Fitting a helical minibinder to a bacterial pre-16S rRNA nuclease

This site on a putative bacterial pre-16S rRNA nuclease mixes exposed aromatic and aliphatic side chains with polar and charged ones. A binder has to cover the greasy groups while leaving the others water or a suitable partner. A structure prediction model supplies every structure and outcome here, so nothing is measured.

Target: MGFTALAFDFGTRSIGCAVGQSITGTAQALPAFKAQDGIPNWDAIEKCLREWAPRVIVVGLPLNMDGTEQPLTLRARKFANRLQGRFNIPVQLQDERLTTTEARDEIFSRGGFRALNKSKVDGISACLILESWFASGVFEE

Starting binder, 67 residues: QYTEEEFQEMLEALDELDADVLAANLRLVKAERGGSAAEQRRALEELQRLTEEERQLIYMIRDAYYQ

Each variant is made from the best design so far, initially the starting binder, and replacements always refer to binder positions.

1. L11->E + R62->H. L11, in helix 1, rests against target F113, L116 and N117, and R62, in helix 2, also touches F113. In predicted binding, the variant underperforms the starting design. The model cannot place it reliably. A carboxylate may suit that greasy patch poorly, though either replacement could be responsible.

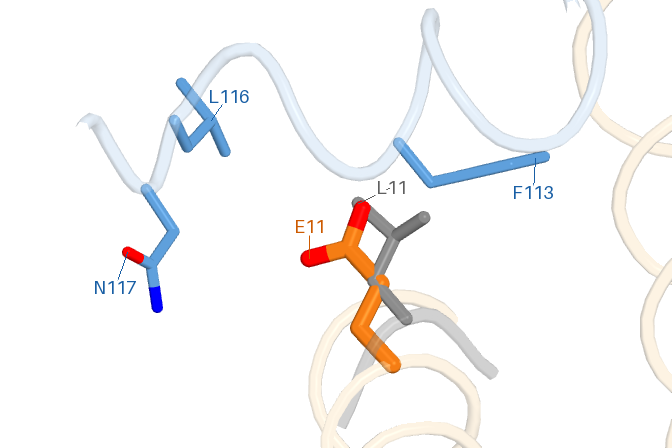
L11->E beside target F113, L116 and N117, with the old side chain gray, the new one orange and target residues blue. These views use one predicted model apiece and draw its polar contacts as dashes; only those that persist from model to model count as bonds in the text.

2. L11->F + E12->Y. L11 contacts the same three target residues, while E12 only grazes target N117. With both replacements, the complex is expected to be less stable. No dependable pose emerges, so crowding by two adjacent rings is only a guess.

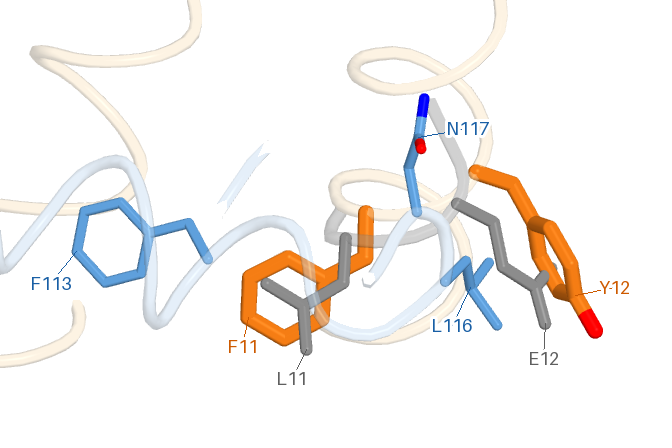
L11->F + E12->Y near target F113, L116 and N117.

3. V29->I + I58->E. V29, in helix 1, lies against target T4 and W52, and I58, in helix 2, against target R110. Carrying this pair, the binder is impaired in predicted binding. Its placement is uncertain, leaving no evidence for the salt bridge one might expect between binder E58 and target R110.

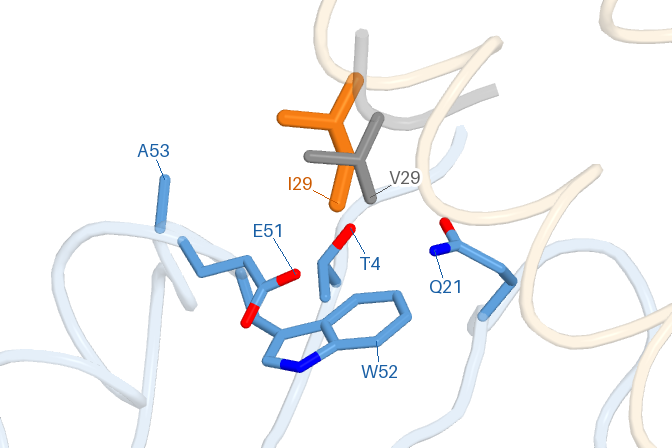
V29->I among target T4, Q21, E51, W52 and A53.

4. L11->Y + L26->V. In helix 1, L11 covers the patch around target F113 and L26 meets target W52. Predicted binding goes down, with no trustworthy pose. Glutamate, phenylalanine and tyrosine at position 11 have now all accompanied losses, suggesting that leucine fits well, though none is tested alone.

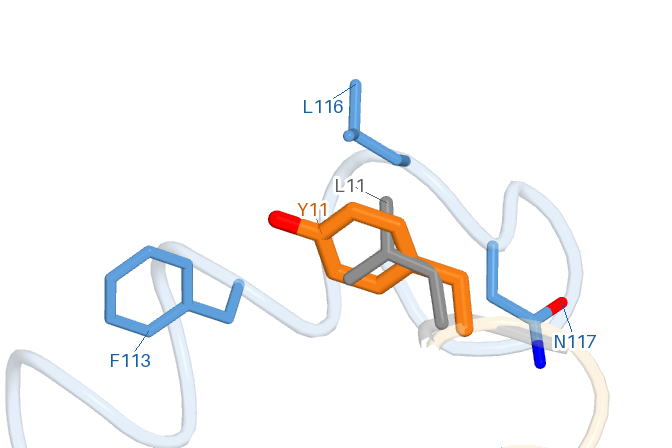
L11->Y beside target F113, L116 and N117.

5. L44->Y + R62->V. Along helix 2, L44 touches target I23 and R62 touches target F113. The pair appears detrimental to modelled binding. The new contacts are unresolved, but tyrosine may be too bulky, or valine too short to reach the ring.

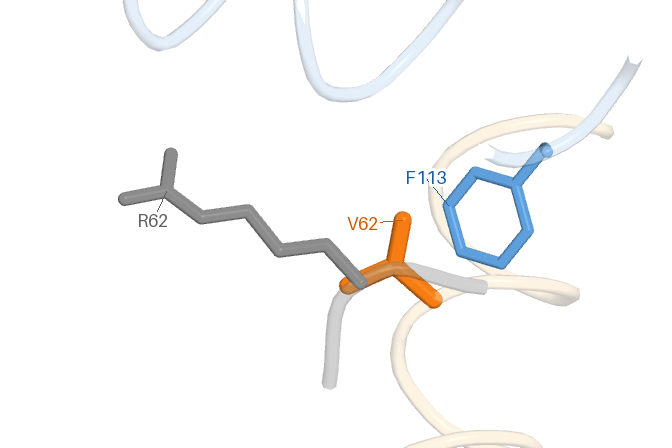
R62->V next to target F113.

6. E32->P + E54->L. E32, in helix 1, brushes target G2 and T4, while E54, in helix 2, forms a salt bridge with target R114. Predicted binding suffers, so the starting design stays. The pose is unreliable, but both replacements have plausible costs: proline disrupts helical hydrogen bonding, and leucine cannot pair with a charge.

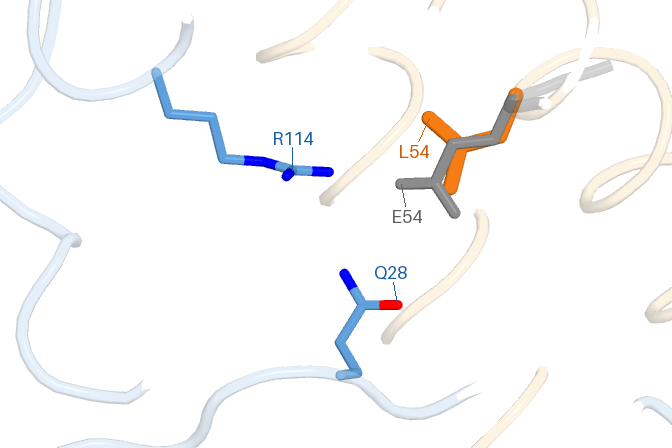
E54->L near target Q28 and R114, with the variant overlaid on the earlier design's pose.

7. N25->Q + L26->M. N25, in helix 1, hydrogen bonds to target Q21 and touches both Q21 and W52, and L26 also leans on W52. In predicted binding, this variant outperforms the best design so far by a wide margin, and both replacements carry forward. Q25 now contacts target V19 and W52, and M26 spans target E51 and W52. Elsewhere, binder Q48 reaches target I23, and binder E54 gains a hydrogen bond to target Q28. Longer, flexible side chains probably settle better around the tryptophan, though their contributions cannot be separated.

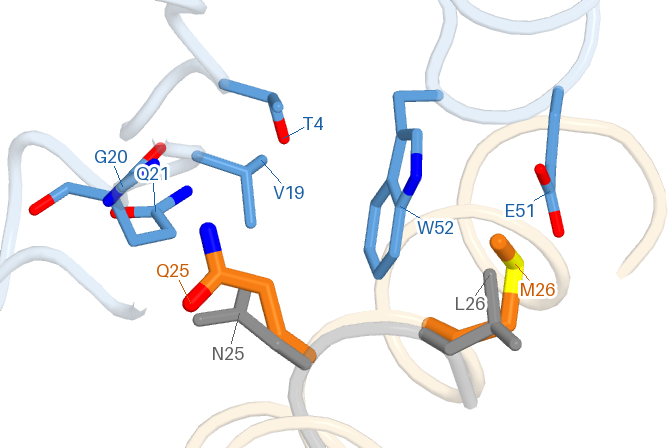
N25->Q + L26->M among target V19, Q21, E51, W52 and their neighbours.

8. V29->E + E54->D. V29 sits against target T4 and W52, and E54 bonds with target Q28 and R114. Assuming the binder acquires both, the complex is predicted to be much less stable. The model finds no convincing pose. Charge may be costly at a nonpolar contact, and aspartate may be too short for glutamate's partners.

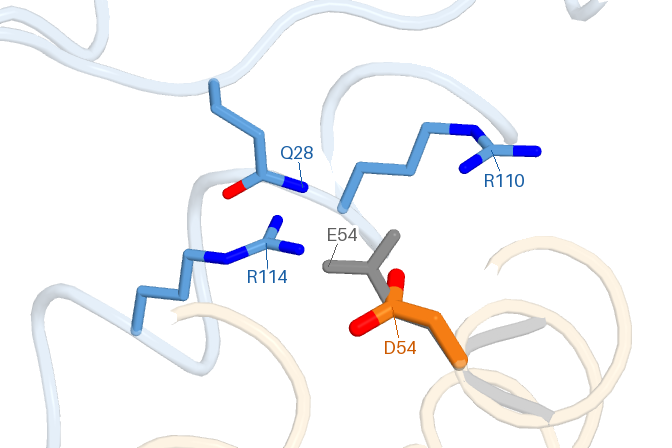
E54->D near target Q28, R110 and R114, with the variant overlaid on the earlier design's pose.

9. T51->H + I61->F. In helix 2, T51 touches target T24 and T26, and I61 touches target F113. With these replacements, the binder is greatly impaired in computed binding. Both rings keep the old partners, and binder D18 even gains a hydrogen bond to target Q28, so the contacts do not explain the loss.

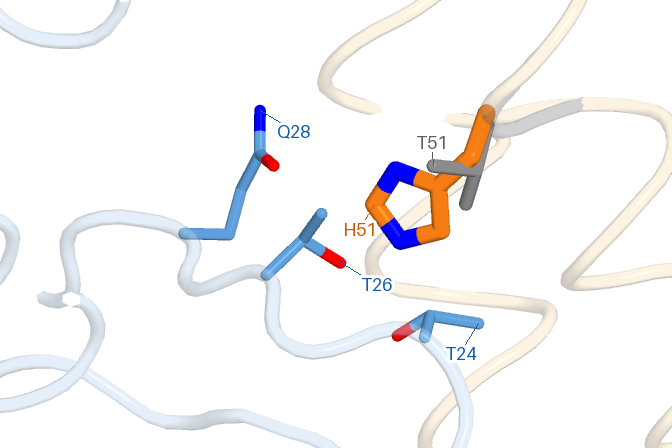
T51->H beside target T24, T26 and Q28.

10. M26->R + I58->T. M26 lies across target E51 and W52, and I58 against target R110. Predicted binding drops. Yet R26 forms a salt bridge with target E51 while still touching W52, and T58 contacts target S109 and R110. Perhaps the new ion pair does not repay the cost of stripping water from two more polar side chains.

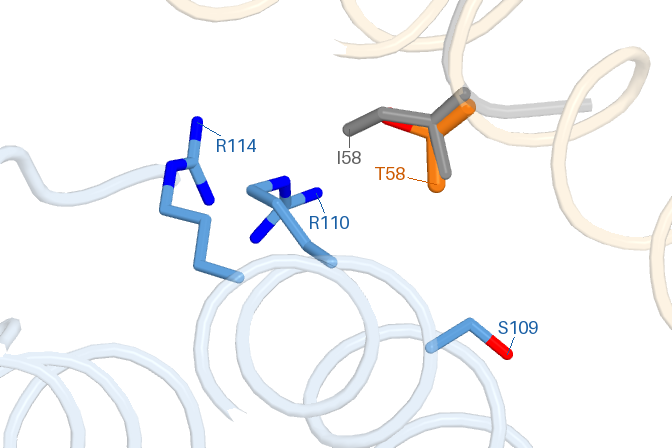
I58->T near target S109, R110 and R114.

11. D20->Q + I58->R. D20, in helix 1, has no lasting target contact, and I58 rests on target R110. The pair appears beneficial to predicted binding, and this becomes the best design so far. Q20 still has no steady partner. R58 keeps the contact with target R110 and hydrogen bonds to its backbone, which may outweigh having two positive charges close together. Target R114 trades its salt bridges with binder D18 and E54 for one with binder D15, and binder L11 gains contacts with target G112 and R114. Either replacement could contribute.

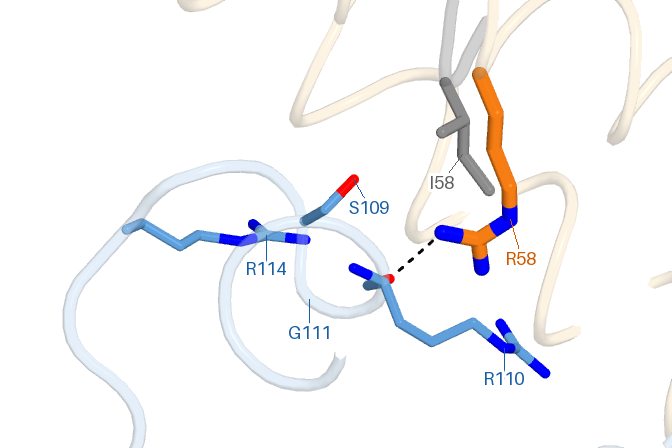
I58->R among target S109, R110, G111 and R114.

12. D15->E + D18->E. In helix 1, D15 pairs with target R114 and D18 skims target Q28. Here, modelled binding suffers. E15 forms salt bridges with both target R114 and K120, and E18 remains marginal. However, binder L11 loses target G112, binder I61 loses target F113, and binder R58 loses its backbone hydrogen bond. The longer acids may nudge the binder out of its fit.

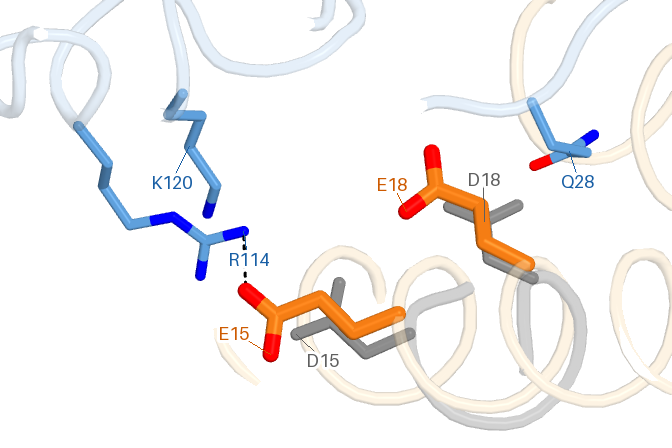
D15->E + D18->E near target Q28, R114 and K120.

13. V29->I + R33->G. V29 meets target T4 and W52, and R33, a turn further along helix 1, hydrogen bonds to the backbone of target R50. Predicted binding falls far below that of the best design so far. The binder sits differently, and neither new residue holds a target contact. Glycine cannot supply the side-chain hydrogen bond, and isoleucine, also present in variant 3, may be too large here.

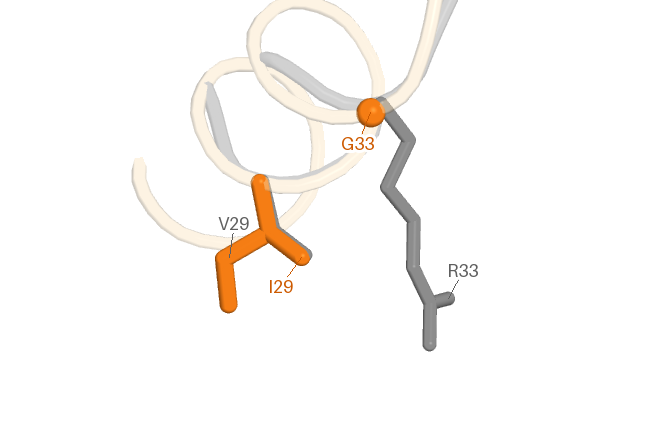
V29->I + R33->G, with the earlier binder overlaid on the variant's pose.

14. Q25->Y + M26->Y. Q25 touches target V19 and W52, and in the current design also hydrogen bonds to the backbone of target G20. M26 touches target E51 and W52. With two tyrosines, the complex is expected to be far less stable. No reliable pose results, and two rigid rings may simply not fit where flexible chains do.

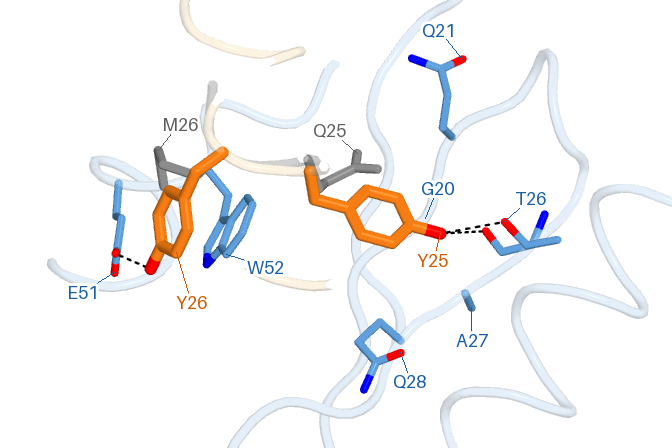
Q25->Y + M26->Y among target G20, Q21, Q28, E51, W52 and their neighbours.

15. M26->T + R33->F. M26 covers target E51 and W52, and R33 bonds to the backbone of target R50. Carrying both replacements, the binder is severely impaired in predicted binding. It adopts another pose, with no steady target contact at either position. Threonine probably lacks the reach, and the phenylalanine ring cannot replace the hydrogen bond.

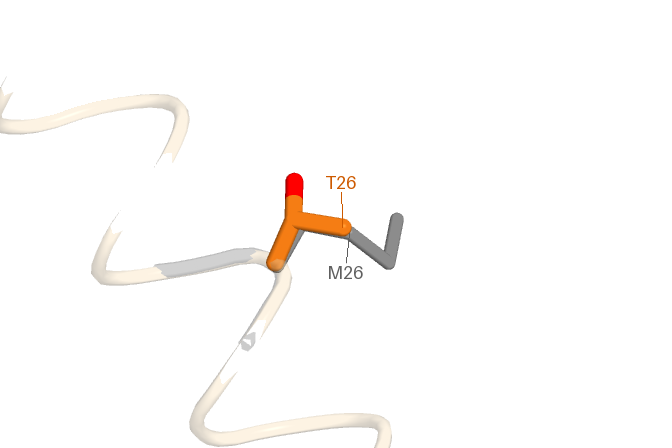
M26->T, with the earlier binder overlaid on the variant's pose.

16. D18->Y + Q25->T. D18 hardly reaches target Q28, while Q25 engages target V19, G20 and W52. Computed binding goes down sharply. Y18 contacts target Q28 and R114 and hydrogen bonds to the backbone of target A29, but T25 retains only W52. Binder D15 loses its salt bridge and binder R58 its backbone hydrogen bond. These losses probably outweigh the added contacts.

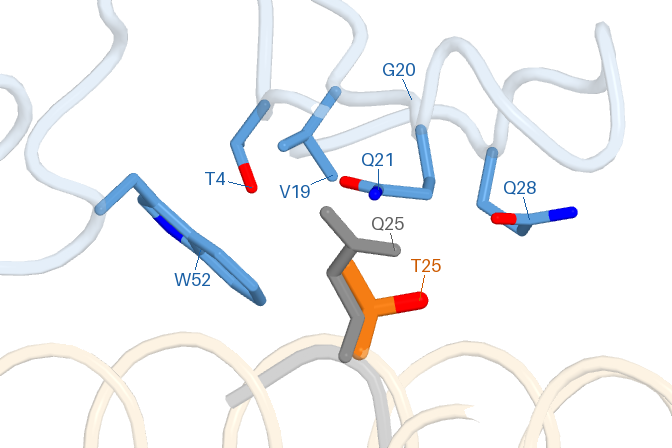
Q25->T among target V19, G20, Q21, W52 and their neighbours.

17. Q1->S + A24->G. Neither Q1, at the N-terminus, nor A24, in helix 1, consistently touches the target. The pair appears strongly detrimental to predicted binding. The new residues make no steady contact either. Binder L11 gains target F113, but binder Y66 loses it, and binder R58 loses its hydrogen bond. Glycine may loosen the helix beside Q25, though the contacts do not establish a cause.

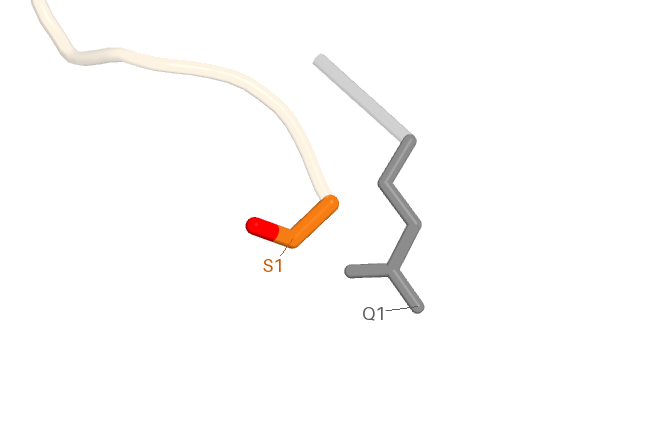
Q1->S, with the earlier binder overlaid on the variant's pose.

The best design overall is variant 11, which carries D20->Q + N25->Q + L26->M + I58->R. It is predicted to bind far better than the start, with a confidently modelled interface.

Final binder: QYTEEEFQEMLEALDELDAQVLAAQMRLVKAERGGSAAEQRRALEELQRLTEEERQLRYMIRDAYYQ

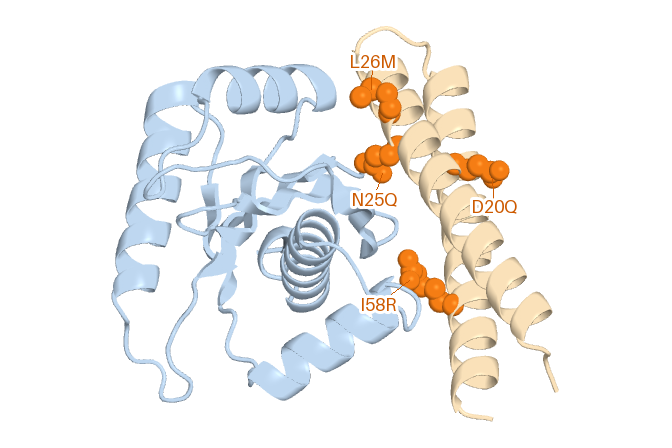
The final complex, with the target pale blue, the binder pale orange and the side chains of D20->Q + N25->Q + L26->M + I58->R as orange spheres.

The predictions favor surrounding target W52 with binder L22, Q25, M26 and V29: long, flexible, uncharged chains at 25 and 26 and a compact nonpolar one at 29. A second cluster, binder I61, R62, Y65 and Y66, covers target F113. Binder leucines add contacts, L11 with target G112 and R114, and L44 and L47 with target Q21, I23 and T24.

The favored polar side chains are long enough to reach target backbone, with binder Q25, R33 and R58 bonding to target G20, R50 and R110 respectively. Acids at binder 15 and 54 serve target R114 and Q28.

Because replacements come in pairs, individual preferences remain inferences. With that caution, the predictions disfavor new rings at binder 11, 25, 26, 44, 51 and 61, short branched residues at 25 and 26, acids at 11, 29 and 58, and glycine or proline within helix 1.